# Designing a minibinder against a SnoaL-like protein

The target is a SnoaL-like domain-containing protein from Myxococcota: MTTDPKSIALAYIDACGRKDLDAVAPLLAQDMRFVGPGNTLTGSKPYLAVLRRLGPVWERSDVKKVFTDGADVCVIYDFVTPTAGSVPIVEWLRVAGGRIVSVTLFFDRVAFKPASDELARRAGS

The starting binder has 66 residues: SDMAEAARRLLRRINRAVDEGDGERAAELIERFEDLAPLFPLFSDDPEELEREYRKVKEKYERRFN

Structure prediction before any mutation:
Amino acid sequence: MTTDPKSIALAYIDACGRKDLDAVAPLLAQDMRFVGPGNTLTGSKPYLAVLRRLGPVWERSDVKKVFTDGADVCVIYDFVTPTAGSVPIVEWLRVAGGRIVSVTLFFDRVAFKPASDELARRAGS
Amino acid sequence: SDMAEAARRLLRRINRAVDEGDGERAAELIERFEDLAPLFPLFSDDPEELEREYRKVKEKYERRFN
Repeated sequence: MTTDPKSIALAYIDACGRKDLDAVAPLLAQDMRFVGPGNTLTGSKPYLAVLRRLGPVWERSDVKKVFTDGADVCVIYDFVTPTAGSVPIVEWLRVAGGRIVSVTLFFDRVAFKPASDELARRAGS
Repeated sequence: SDMAEAARRLLRRINRAVDEGDGERAAELIERFEDLAPLFPLFSDDPEELEREYRKVKEKYERRFN
């Protein structure tokens, strides 16, 4: 069983890209914090709901680079979508006690707009 | 953002359906809003304001139909 922050972060990114939320859930601390470009969330349950709703536009995640500094892992990957193409993501994860305790996302919402518009259309129409 | 615009469009439609006494249409629109809401932290600028607006509309619905 690994508690290595890099291994945990990469397992999480891979599970998300496969949309395997059952594999994602045990990697998250229940009281984790999510920081997105718009606002923040607390708790793994509301965060898993976000990941579930991204499913229609999330074809895969293509990892490009990983940086580590102790408990901090920064993963640069492409979020591949049918509508917006490939959108670069910088995801900063912090790991404690073998679980992800925080996720901070950096991405260009303008580049992602065709995908987020598709999600809005599916829910709002 | 388009996410916030979609959310506010749904709120206006819910409000209208409630005012018209169409509880079935209002309930359908409420479900659509709730399907969208998990995405607000990623794609809307003020998700707390959207939640506050939704709460007001939801209470209006409940007063009239529940």

The target's site combines nonpolar side chains (Phe34, Leu41, Val50, Leu54, Phe107, Phe112), the arginines Arg53 and Arg109, a Gly36–Asn39 loop and a C-terminal helix bearing Ser116 through Gly124. The binder meets it mainly with its second helix.

All structures and binding effects here are computed, so however plausible they look, none has been measured. Each trial mutates the template, meaning the best design so far, and is compared with it.

## Trial 1

Q: What does p.Asp35Trp do in the binder's second helix?

A: Predicted binding is stronger, and this becomes the template. Asp35 forms a salt bridge with target Arg53. Tryptophan gives that up but keeps the backbone hydrogen bond and still lies against the arginine. Its broad ring may suit Arg53's long side chain better than a small charged group does.

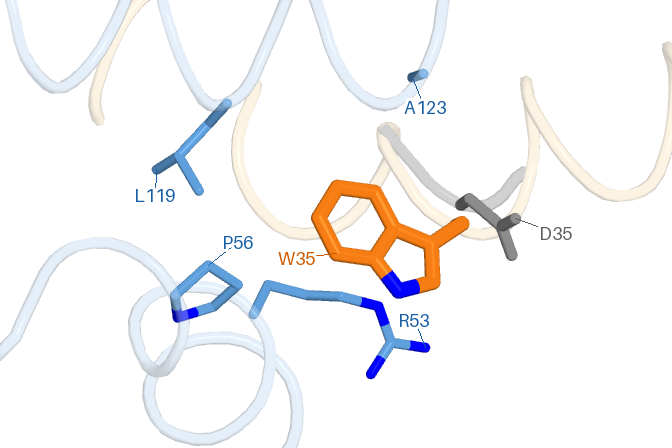
Binder p.Asp35Trp near target Arg53, Pro56, Leu119 and Ala123, with the old side chain gray, the new one orange and target residues blue. The close-ups each come from a single predicted structure, whose polar contacts are dashed; some don't hold up in repeat predictions, and the text doesn't count them.

## Trial 2

Q: How does p.Asp2Ser + p.Ser44Val, in two binder loops, fare?

A: The pair strengthens predicted binding and is carried forward. Asp2 pairs with target Lys113 but sits close to the like charge of Asp117. Serine trades both interactions for a hydrogen bond to Asp117, plausibly relieving repulsion. Position 44 only grazes target Arg109 either way. Neither mutation is tested alone.

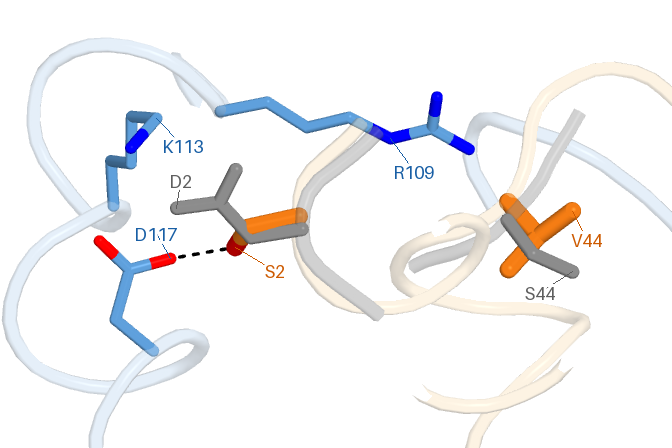
Binder p.Asp2Ser + p.Ser44Val with target Arg109, Lys113 and Asp117.

## Trial 3

Q: What follows from p.Glu62Asp in the third helix?

A: Predicted binding is essentially unchanged, so the template stays. Neither acid keeps in touch with the target, and the charge is conserved. A new contact between binder Trp35 and target Leu119 brings no evident benefit.

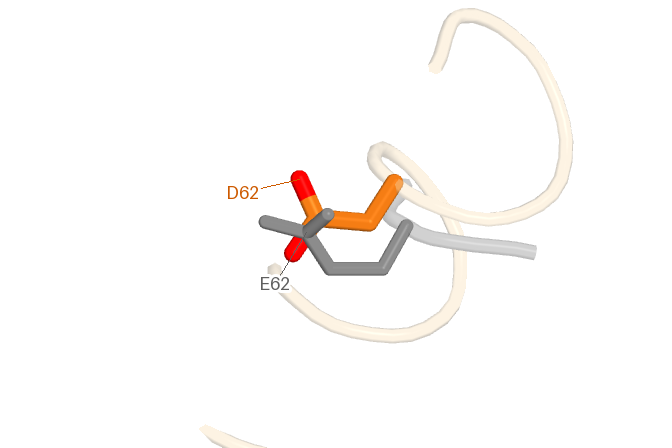
Binder p.Glu62Asp, with no target residue near enough to draw.

## Trial 4

Q: What happens with p.Pro38Glu + p.Phe43Leu in the second helix?

A: Predicted binding is weaker, and the pair is dropped. Glu38 gains a salt bridge to target Arg53 but loses proline's contact with Val50. Phe43 spans target Leu54, Phe107, Phe112 and Ser116, whereas leucine reaches only Phe112, probably underfilling the space. Backbone hydrogen bonds from binder Trp35 to target Arg53 and binder Leu42 to target Arg109 also disappear.

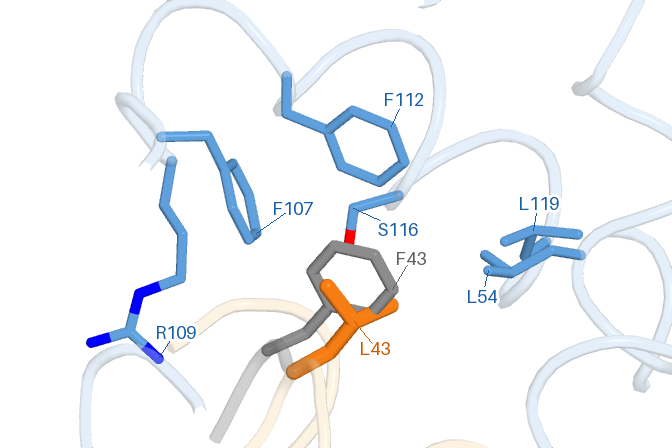
Binder p.Phe43Leu among target Leu54, Phe107, Phe112 and Ser116.

## Trial 5

Q: How about p.Pro41Ala + p.Asp45Glu, in the second helix and the following loop?

A: These weaken predicted binding and are not kept. Pro41 rests against target Asn39 and Leu41, while alanine offers just a backbone hydrogen bond to Asn39. Glu45 loses aspartate's salt bridge to target Arg109, suggesting that length matters as well as charge. Binder Leu39 and Leu42 also slip off target Leu54. Either mutation could be responsible.

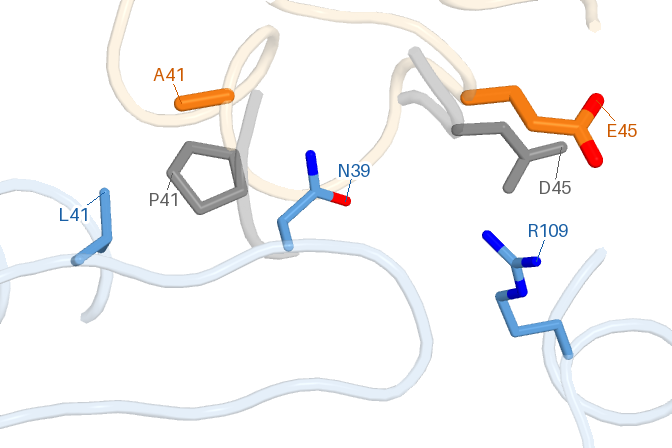
Binder p.Pro41Ala + p.Asp45Glu with target Asn39, Leu41 and Arg109, the old binder overlaid on the new pose.

## Trial 6

Q: What comes of p.Ala26Gly + p.Leu29Ala in the second helix?

A: There is no appreciable change in predicted binding, and the template stands. Both side chains shrink, but neither position engages the target. The backbone hydrogen bond to target Arg109 passes from binder Leu42 to Phe43.

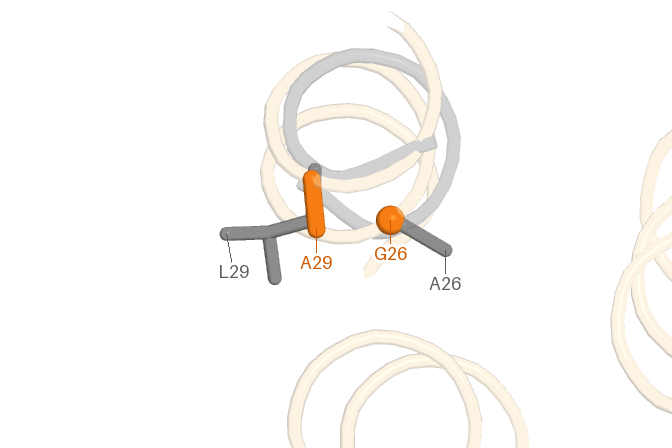
Binder p.Ala26Gly + p.Leu29Ala, with no target residue within drawing range.

## Trial 7

Q: What does p.Ser2Glu + p.Arg32Phe do, near the N-terminus and in the second helix?

A: Predicted binding is far weaker, so the pair is discarded. The binder adopts a different pose. Position 2 leaves target Asp117 for Arg33 and Val35, and position 32 leaves Ala123 for Phe67, Cys74 and Trp92. An acid may be unwelcome beside Asp117, or the phenylalanine may favor another greasy patch.

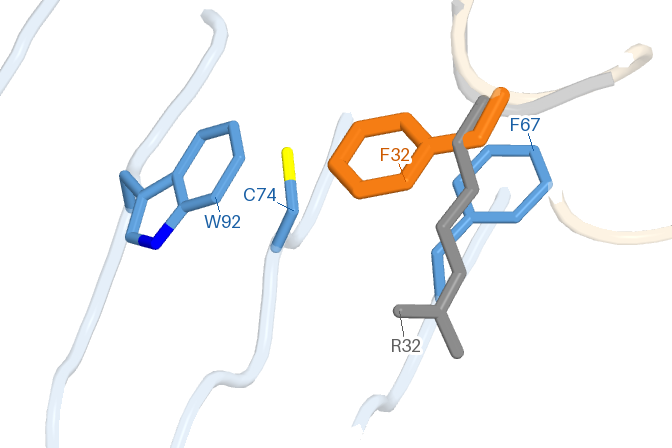
Binder p.Arg32Phe near target Phe67, Cys74 and Trp92, the old binder overlaid on the new pose.

## Trial 8

Q: How does the second helix respond to p.Leu39Lys + p.Phe43Met?

A: Predicted binding becomes much weaker, and the template is retained. The binder can no longer be placed reliably, so its new contacts are unknown. In the template, Leu39 nestles against target Arg53, Leu54 and Leu119. Lysine would put a positive charge beside an arginine and two leucines, while methionine would remove the ring facing target Phe107 and Phe112.

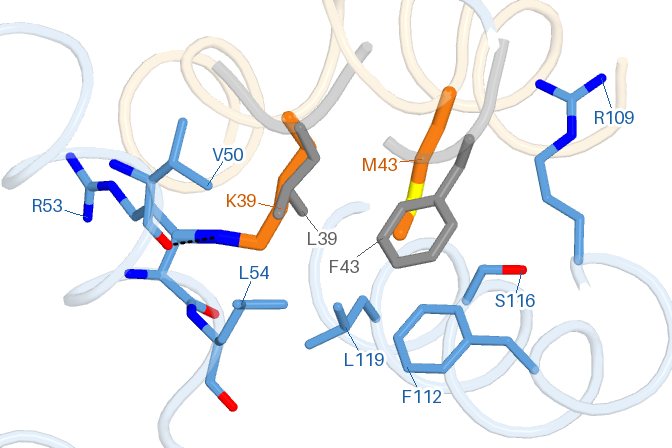
Binder p.Leu39Lys + p.Phe43Met with target Arg53, Leu54, Phe112 and Leu119.

## Trial 9

Q: What is the effect of p.Leu42Ser + p.Phe43Asp in the same helix?

A: The result is far weaker predicted binding, and neither mutation is kept. Again the binder's position is uncertain. Template Leu42 fits against target Phe34, Val50, Leu54 and Phe107, next to the patch covered by binder Phe43. Small polar side chains would probably leave this oily surface unfilled, and burying a charge is costly.

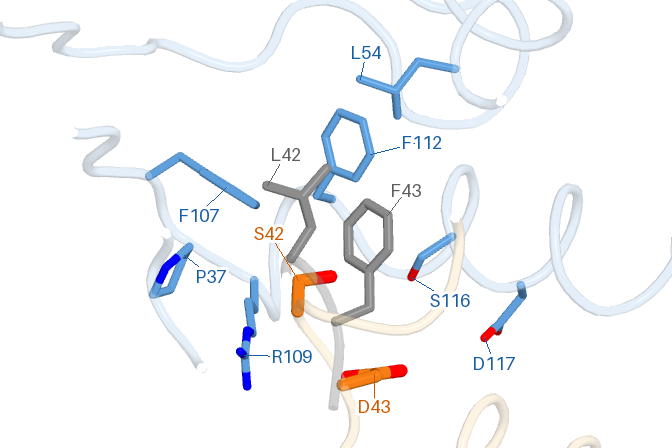
Binder p.Leu42Ser + p.Phe43Asp near target Leu54, Phe107 and Phe112, the variant overlaid on the earlier pose.

## Trial 10

Q: Where does p.Pro41Arg + p.Phe43Tyr, also in that helix, lead?

A: It leaves predicted binding much weaker and is set aside. The pose shifts, Arg41 loses proline's hold on target Asn39 and Leu41, and Tyr43 merely brushes Asn39. Binder Leu39 and Leu42 part from target Leu54. Tyrosine's hydroxyl may fit poorly in the nonpolar patch, though the arginine could equally cause the shift.

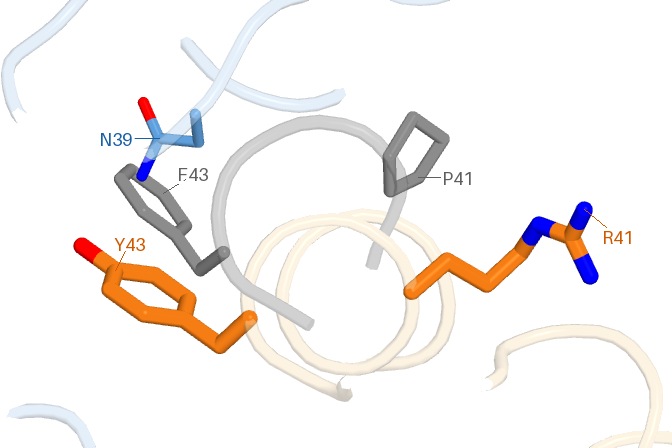
Binder p.Pro41Arg + p.Phe43Tyr with target Asn39, the old binder overlaid on the new pose.

## Trial 11

Q: What does p.Met3Ile + p.Leu10Phe do in the first helix?

A: Stronger binding is predicted, making this the new template. Met3 and Leu10 only skim the target's C-terminal helix. Ile3 settles against target Ser116 and Ala120, and Phe10 covers Ala123, Gly124 and Ser125. Such small residues plausibly let nonpolar side chains come close. Binder Trp35 also reaches target Arg122 and Ala123, though binder Arg13 loses its hydrogen bond to Gly124.

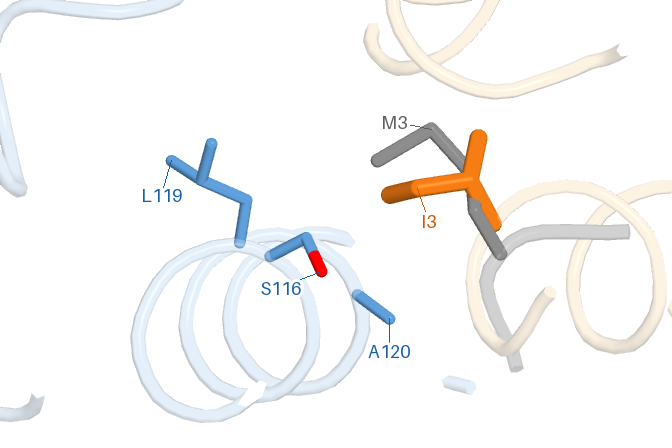
Binder p.Met3Ile beside target Ser116, Leu119 and Ala120.

## Trial 12

Q: What happens with p.Phe10Leu + p.Leu29Val, in the first and second helices?

A: Predicted binding stays about level, and the template keeps Phe10 and Leu29. Leu10 only grazes target Ala123, but binder Arg13 regains its bond to the target's Gly124 backbone, perhaps compensating. Position 29 stays off the interface. This hints that Ile3 matters more than Phe10, without isolating it.

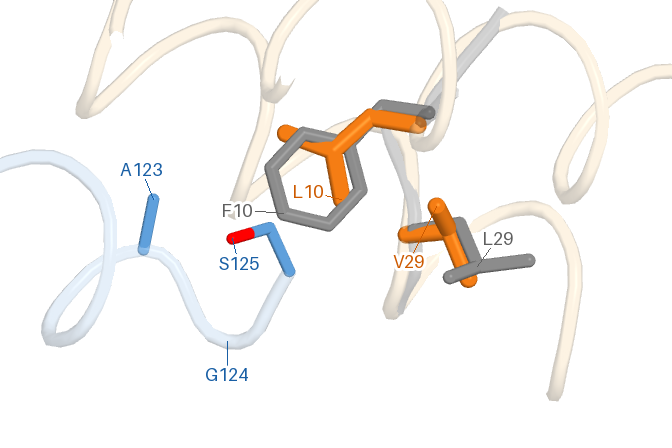
Binder p.Phe10Leu + p.Leu29Val with target Ala123, Gly124 and Ser125.

## Trial 13

Q: How does p.Phe40Val in the second helix fare?

A: Predicted binding weakens, so Phe40 stays. The ring has no lasting contact with the target, and valine only brushes target Asn39. However, neighboring binder Pro41 loses its contact with target Phe34 and the backbone hydrogen bonds to Gly38 and Asn39. Phe40 may hold this stretch of the binder in shape.

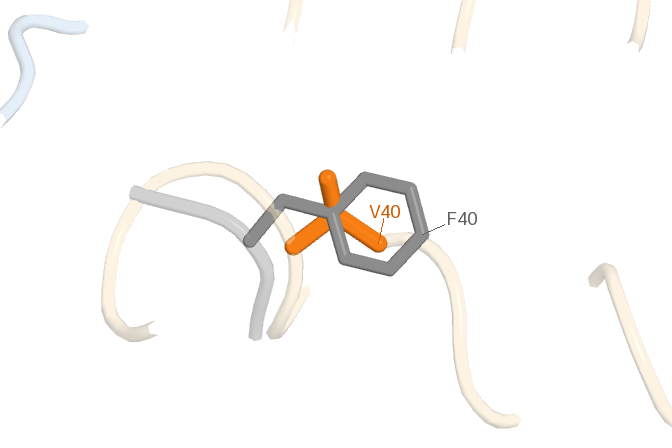
Binder p.Phe40Val, with no target residue close enough to show.

## Trial 14

Q: What results from p.Pro38Ile + p.Phe43Leu in that helix?

A: Weaker binding is predicted, and the pair is dropped. Ile38 extends proline's contact with target Ala49 to Val50 and Arg53. Leu43 again holds only target Phe112, losing Phe107, Arg109 and Ser116. The leucine shared with trial 4 is the likely cause, although both trials also remove Pro38.

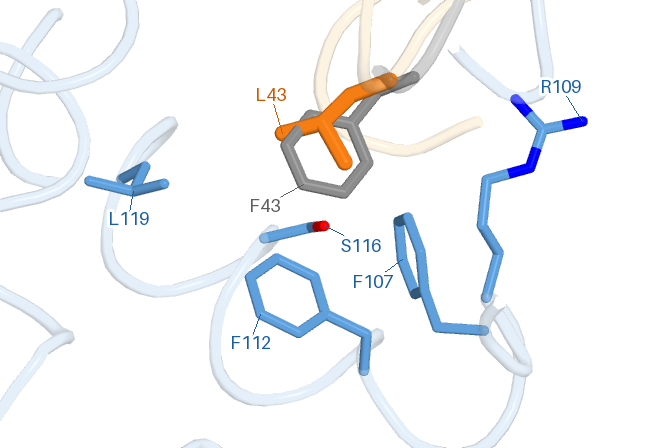
Binder p.Phe43Leu with target Phe107, Arg109, Phe112 and Ser116.

## Trial 15

Q: What does p.Val44Gln do in the loop after the second helix?

A: It makes predicted binding weaker, so Val44 remains. Both side chains touch the target only lightly, around Gly38 and Arg109, which explains little. Binder Leu42 loses its backbone hydrogen bond to target Arg109, so compact valine may help shape the loop.

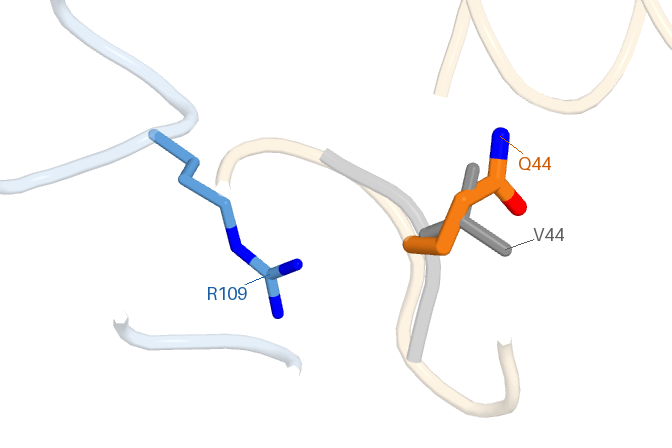
Binder p.Val44Gln beside target Arg109.

## Trial 16

Q: What about p.Ser1Met + p.Glu28Asp, at the N-terminus and in the second helix?

A: Predicted binding is stronger, and both mutations enter the template. Met1 lightly touches target Asp117 and Ala120, where serine has no stable contact, and position 28 stays off the interface. Binder Phe43 regains target Leu54, while binder Pro41 loses target Phe34. These small shifts do not clearly explain the gain.

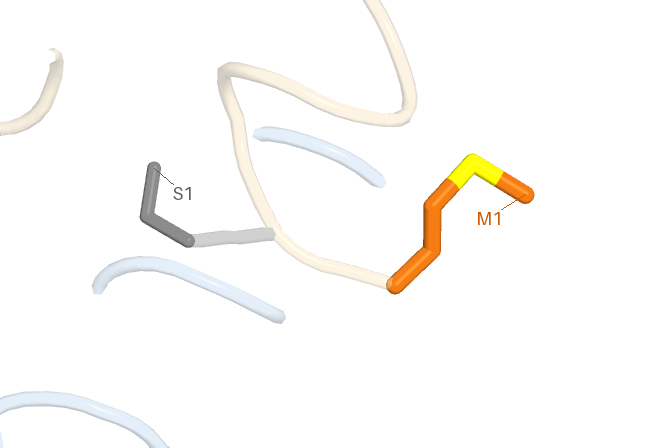
Binder p.Ser1Met, the old binder overlaid on the new pose, with no target residue near enough to draw.

## The best design

Trial 16 gives the best design overall: MSIAEAARRFLRRINRAVDEGDGERAADLIERFEWLAPLFPLFVDDPEELEREYRKVKEKYERRFN

It carries p.Ser1Met + p.Asp2Ser + p.Met3Ile + p.Leu10Phe + p.Glu28Asp + p.Asp35Trp + p.Ser44Val. Its predicted binding is far stronger than the starting binder's, and its interface is modelled with confidence.

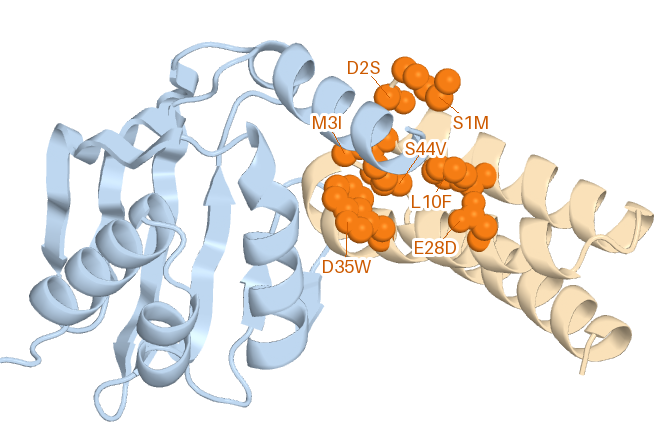
The final complex, target pale blue and binder pale orange, with side chains that differ from the start as orange spheres.

## What this target wants

The predictions favor a nonpolar center of binder Leu39, Leu42 and Phe43, which share target Leu54 and together cover Phe34, Val50, Phe107, Phe112 and Leu119. Every variant replacing Phe43 has weaker predicted binding, though each carries a second mutation.

Around that center, they favor binder Trp35 against target Arg53, Pro41 against target Leu41, and a short acid at position 45 for target Arg109. Phe40 and Val44 appear to help indirectly. Along the target's C-terminal helix, the favored binder has a small neutral residue at position 2, branched Ile3, and phenylalanine or leucine at position 10.

The predictions argue against polar or smaller side chains in the center, an acid near target Asp117, and trading the center's fit for extra contacts at its rim.